# Substitutions in a minibinder against a HEPN domain protein

The starting design is a helical minibinder of 63 residues, modelled with its second and third helices lying against a HEPN domain-containing protein from Bacteroidota.

Target: MTDDYREYIGQWFEKADHDIIAAKSLIEIRPLILDVACFHCQQAVEKYLKAFLVYKEVDFEKTHNIRLLQNKCAAMDADFSQLDFKNLNTFAVDARYPDFISPSVEEAKEYLIIAEKIKELVISKVKLA

Starting design: SRFEEILAALSPEDRETLLSKREVMDGMVARMRARGVSPERVRAYAEYVREQLQDDYELWLAR

Computed backbone of the complex, before any changes:
């Protein structure tokens, strides 16, 4: 793997980690904006899965659908097949509407845990050194 | 603008994906404002997500 390609994958990781950091910060903001926090959990998962596909040199469409991305990842590594995103995918699209139902604090914390679990899985599979 | 240049370079499907994500981000900014989050914080968040959207698409295009 070339140094340029390694740096490119690292940029995906950096952008995904910015979404984790944003989600952690947004959960703490008052008044509560937990739907915004969960959007960034969805963004983190999306970008980590895309980073894995880039690492495996698997082409993918520009998409927000993390279940589709999961299926592509699982085709390369079965450890991705057991991931449960619950309703996280709804924050990619449905959250654009002003009447979208906000998650509870408990749900938002769960989505953050899911996003961090995906981060750890992808980092364990991608060798940048 | 750079955003309009990116839109012009995309397939119709990719263009719709970008625009739908921008709509999500604009909606989140509007909800933060409506819920009474301080104008300073709303402005900072709006600037952040607009830069992230552009950076994400440029990163994707570089693949």
């Amino acid at each position: 793997m070339t140094d340029d390609y390694r740096e490119y994958i690292g940029q995906w990781f950096e952008k995904a980690d910015h979404d984790i950091i944003a989600a952690k910060s947004l959960i703490e903001i008052r008044p509560l904006i937990l739907d915004v926090a969960c959007f960034h959990c969805q963004q983190a998962v999306e970008k980590y899965l895309k980073a894995f596909l880039v690492y495996k040199e698997v082409d993918f469409e520009k998409t927000h659908n993390i279940r589709l991305l999961q299926n592509k990842c699982a085709a390369m590594d079965a450890d991705f097949s057991q991931l449960d995103f619950k309703n996280l995918n709804t924050f990619a699209v449905d959250a654009r509407y002003p009447d979208f139902i906000s998650p509870s604090v408990e749900e938002a914390k769960e989505y953050l845990i899911i996003a961090e679990k995906i981060k750890e899985l992808v980092i364990s599979k991608v060798k940048l050194a | 603008s750079r955003f309009e240049e990116i839109l012009a370079a995309l397939s119709p499907e990719d263009r719709e994906t970008l625009l739908s994500k921008r709509e999500v981000m604009d909606g989140m900014v509007a909800r933060m404002r409506a819920r009474g989050v301080s104008p300073e914080r709303v402005r900072a968040y709006a600037e952040y997500v607009r830069e992230q959207l552009q950076d994400d698409y440029e990163l994707w295009l570089a693949r």

The binder's second helix runs past the target's Phe39 and Arg96, while its third stretches from the target's Ile29 to Tyr8. All structures and binding effects here are computed predictions, not experimental measurements. Each round makes substitutions in the best design so far and is compared with it.

## Round 1: tyrosine 48 to tryptophan

Q: What does tryptophan do in place of the binder's Tyr48?

A: The modelled interface improves greatly. Tyrosine rests against the target's Ala22, whereas tryptophan also reaches His40, so the larger ring probably fills this space better. Trp48 is carried forward.

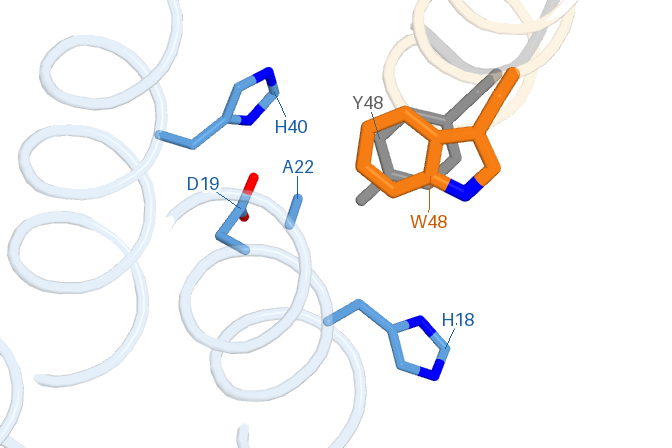
Tyrosine 48 to tryptophan, with the old side chain gray, the new one orange, and target His18, Asp19, Ala22 and His40 blue. Throughout, dashed lines are the polar contacts of just the one model drawn; some don't hold up in repeat predictions, and the text doesn't count them.

## Round 2: methionine 28 to glutamine

Q: Can glutamine stand in for Met28 in the binder's second helix?

A: It is predicted to weaken binding sharply. Both side chains touch the target's Val36 and Phe39, but a polar amide likely suits that greasy surface poorly. Methionine stays.

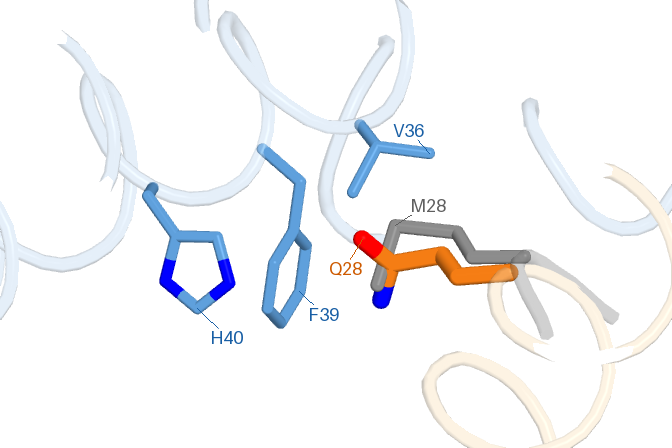
Methionine 28 to glutamine, beside target Val36, Phe39 and His40.

## Round 3: methionine 28 to phenylalanine

Q: How does phenylalanine fare there?

A: This variant is expected to be a much weaker binder. The ring adds contacts with the target's Asp35 and Ala95, but the binder's Met32 loses the target's Val36. Rigid bulk may disturb the neighboring packing, and the substitution is dropped.

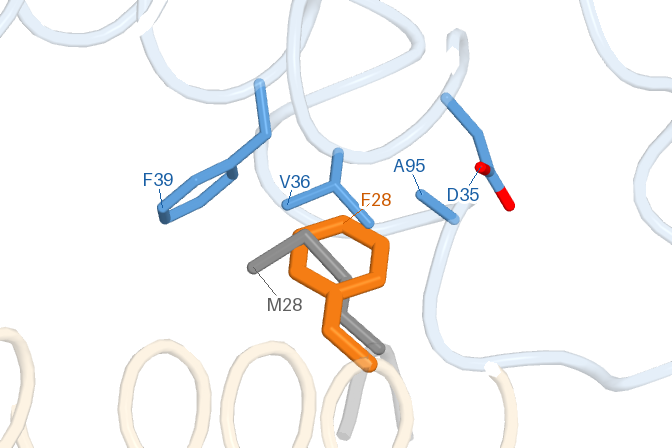
Methionine 28 to phenylalanine, beside target Asp35, Val36, Phe39 and Ala95.

## Round 4: methionine 28 to alanine

Q: What about alanine at the same position?

A: The modelled interface deteriorates badly. Alanine still touches the target's Val36 but falls short of Phe39. Methionine is retained, and seems to offer a useful combination of reach, flexibility and nonpolar character.

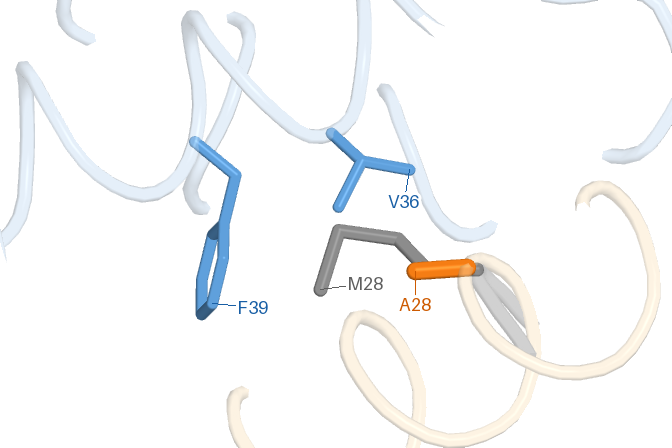
Methionine 28 to alanine, beside target Val36 and Phe39.

## Round 5: threonine 17 to serine, glutamine 52 to glutamate

Q: What happens with serine at binder position 17 and glutamate at 52?

A: The pair is predicted to strengthen binding. In the third helix, Glu52 replaces a hydrogen bond to the target's Lys15 with a salt bridge, and also hydrogen-bonds to His18. Ser17, like threonine, only grazes the target's Lys62 and His64. The new charge pairing is a plausible cause, though neither substitution is tested alone. Both are kept.

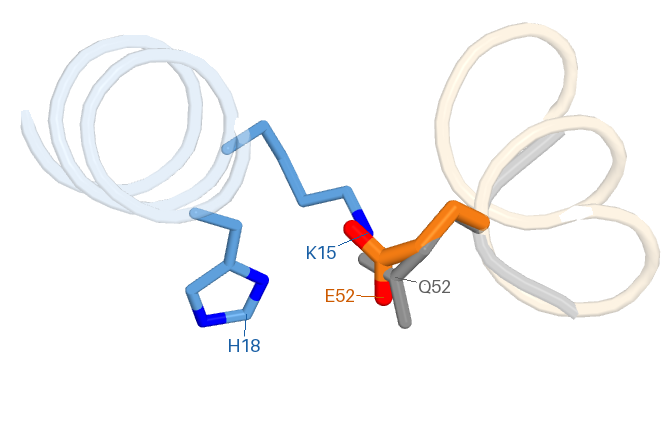
Glutamine 52 to glutamate, beside target Lys15 and His18.

## Round 6: aspartate 55 to glutamate

Q: Does lengthening the binder's Asp55 to glutamate matter?

A: Predicted binding is about the same. Glutamate packs less against the target's Lys15 but preserves the salt bridge, suggesting that charge matters more than length. Asp55 remains.

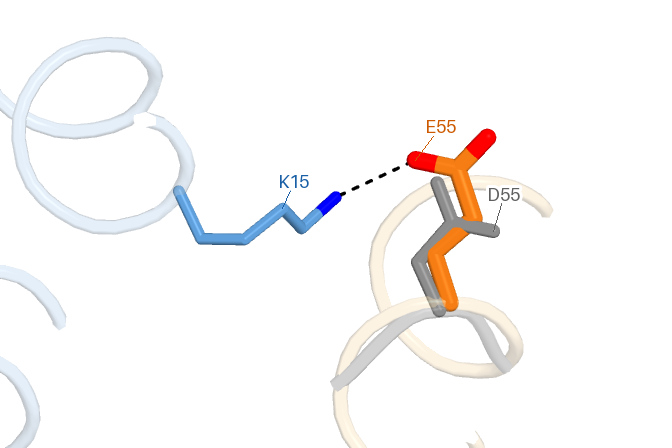
Aspartate 55 to glutamate, beside target Lys15.

## Round 7: aspartate 14 to lysine, arginine 35 to glutamine

Q: How does the binder respond to Lys14 together with Gln35?

A: The combination is expected to hurt severely. No reliable bound arrangement emerges, so the new contacts are unknown. Lysine could repel the target's Lys62, which Asp14 touches, and glutamine cannot reproduce arginine's salt bridge to the target's Asp35. Either could be responsible, and neither is kept.

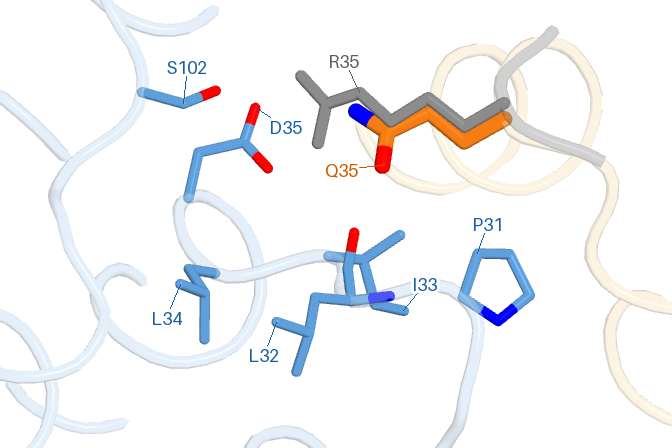
Arginine 35 to glutamine, beside target Leu32, Ile33, Asp35 and Ser102.

## Round 8: arginine 31 to lysine

Q: Can lysine replace Arg31 in the binder's second helix?

A: The modelled interface holds roughly level. Lysine keeps the salt bridge to the target's Asp35 and the hydrogen bond to the Ala95 backbone. It adds one to the Tyr97 backbone, while some packing elsewhere is lost. Arginine stays.

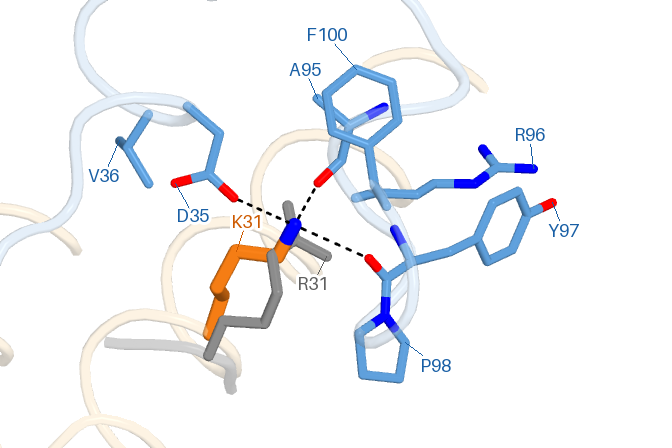
Arginine 31 to lysine, beside target Asp35, Ala95 and Tyr97.

## Round 9: methionine 28 to arginine, tyrosine 45 to phenylalanine

Q: What follows from giving the binder Arg28 and Phe45?

A: Together they are predicted to diminish binding drastically, leaving no trustworthy placement on the target. Arginine would bring charge to the target's nonpolar Val36 and Phe39, while phenylalanine lacks the hydroxyl for a hydrogen bond to His40. Their effects cannot be separated, and both are discarded.

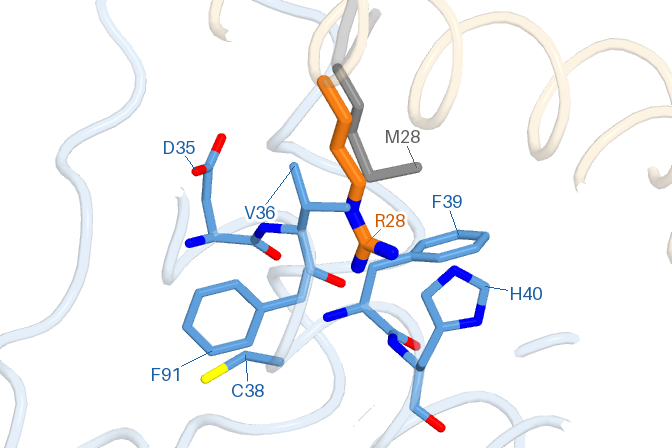
Methionine 28 to arginine, laid onto the earlier design's pose, near target Val36 and Phe39.

## Round 10: serine 20 to threonine

Q: What does threonine's extra methyl do at binder position 20?

A: Expected binding hardly changes. Serine brushes the target's Arg96, whereas threonine sits against Val93, a contact apparently too minor to matter. Ser20 is retained.

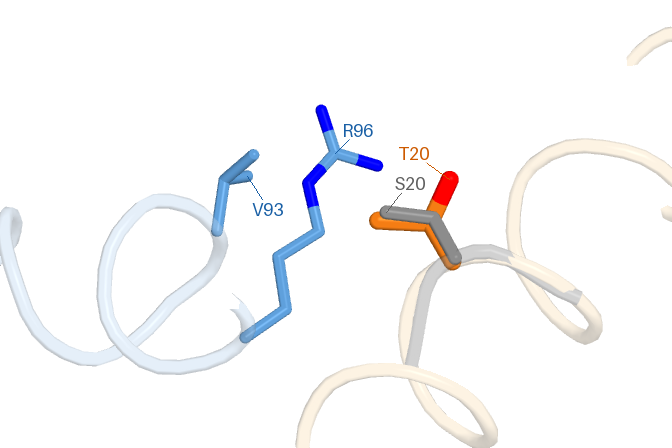
Serine 20 to threonine, beside target Val93 and Arg96.

## Round 11: valine 49 to alanine

Q: What if Val49 in the binder's third helix shrinks to alanine?

A: The prediction is essentially unchanged. Valine only skims the target's His40 and alanine makes no lasting contact, so there seems little to lose. Valine stays.

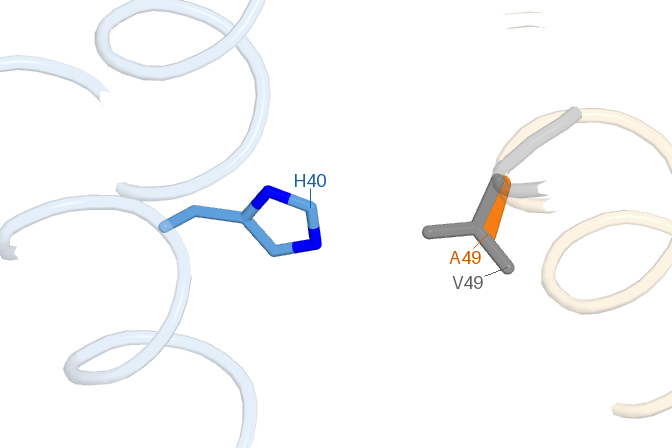
Valine 49 to alanine, beside target His40.

## Round 12: lysine 21 to aspartate

Q: What comes of reversing the charge at Lys21 in the binder's second helix?

A: Aspartate is predicted to boost binding. Lysine forms a salt bridge with the target's Glu46 and a hydrogen bond with Gln43, but lies close to the positive Lys62. Aspartate gives up those bonds and hydrogen-bonds to the target's His64. Relief from repulsion may outweigh the losses. Asp21 is carried forward.

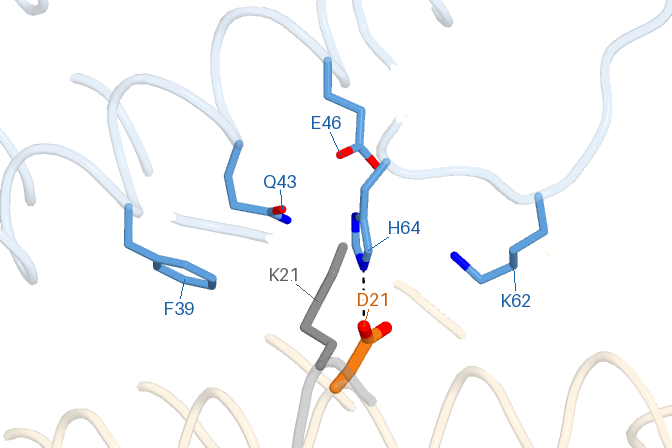
Lysine 21 to aspartate, beside target Gln43, Glu46, Lys62 and His64.

## Round 13: tyrosine 45 to glutamine

Q: How does glutamine serve in place of the binder's Tyr45?

A: A far weaker binder is expected. Glutamine still touches the target's Leu26 and Val36 and adds Ile33, but loses both the packing and the hydrogen bond with His40. Nearby contacts with the target's Ile29 and Pro31 also disappear. Tyrosine, which stays, may brace this region with its ring and hydroxyl.

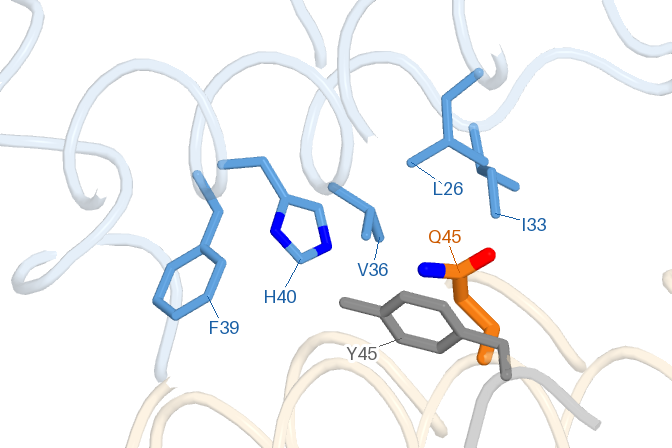
Tyrosine 45 to glutamine, beside target Leu26, Ile33, Val36 and His40.

## Round 14: arginine 35 to lysine

Q: What does lysine do in place of the binder's Arg35?

A: It makes little predicted difference. Both form a salt bridge with the target's Asp35 and a hydrogen bond with Ser102, so either positive side chain appears adequate. Arginine remains.

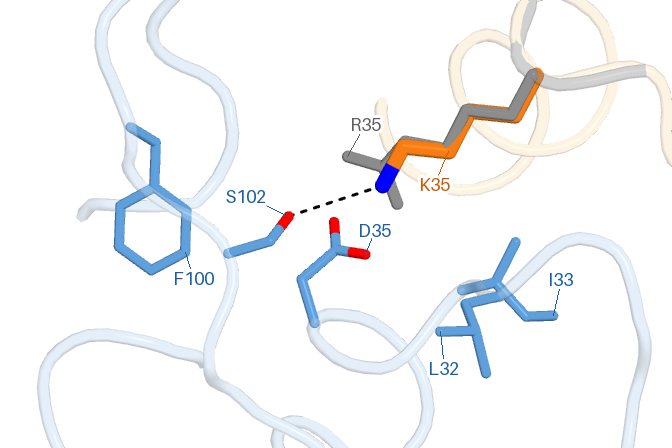
Arginine 35 to lysine, beside target Asp35 and Ser102.

## Round 15: methionine 28 to glutamate, glutamate 52 to glutamine

Q: How does the binder fare with Glu28 and a return to Gln52?

A: The modelled interface deteriorates steeply. Glu28 sets a charge against the target's Val36 and Phe39. Gln52 keeps a hydrogen bond to the target's Lys15 but loses the salt bridge and the His18 contacts. Both may contribute, and neither is adopted.

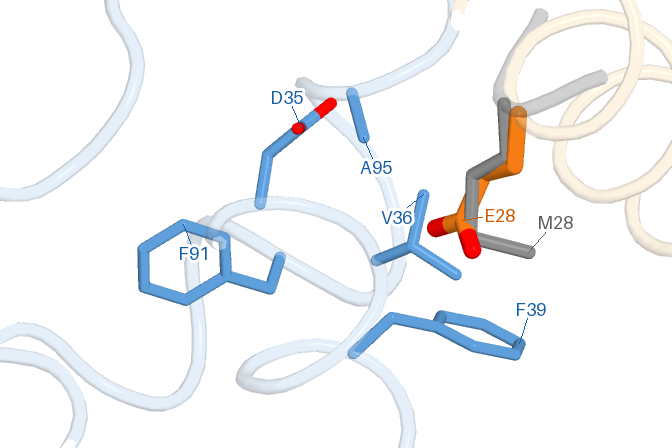
Methionine 28 to glutamate, beside target Asp35, Val36 and Phe39.

## Round 16: arginine 31 to lysine

Q: Does Lys31 behave differently now that the binder carries Asp21?

A: Predicted binding again stays about level. Lysine preserves the links to the target's Asp35 and Ala95 and adds the Tyr97 backbone bond, with no clear advantage. Arg31 stays.

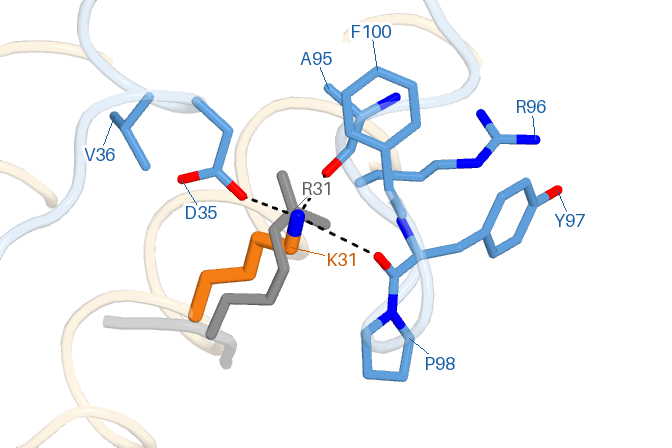
Arginine 31 to lysine, beside target Asp35, Ala95 and Tyr97.

## The final design

The best design overall comes from round 12 and carries Ser17, Asp21, Trp48 and Glu52. Its interface is modelled with confidence, and it is expected to be a much stronger binder than the starting design.

Final design: SRFEEILAALSPEDRESLLSDREVMDGMVARMRARGVSPERVRAYAEWVREELQDDYELWLAR

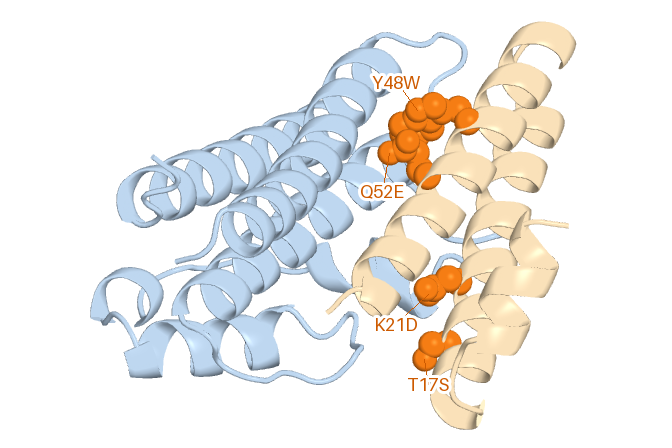
The whole final complex, with the target pale blue, the binder pale orange and side chains that differ from the start as orange spheres.

## What this target wants

The predictions favor a nonpolar center: binder Met28 against the target's Val36 and Phe39, with Tyr45 and Trp48 meeting His40. Around it, they favor matched charges: arginine or lysine at binder positions 31 and 35 for the target's Asp35, acids at 52 and 55 for Lys15, and aspartate at 21 near Lys62 and His64. The binder's Leu59 and Trp60 also pack against the target, but are never varied.

The predictions argue against polar, tiny or aromatic replacements for Met28, glutamine at 45, and lysine at 21. Modest changes at 20 and 49 appear neutral. Extra contacts alone are a poor guide, since their chemistry and fit seem to count for more.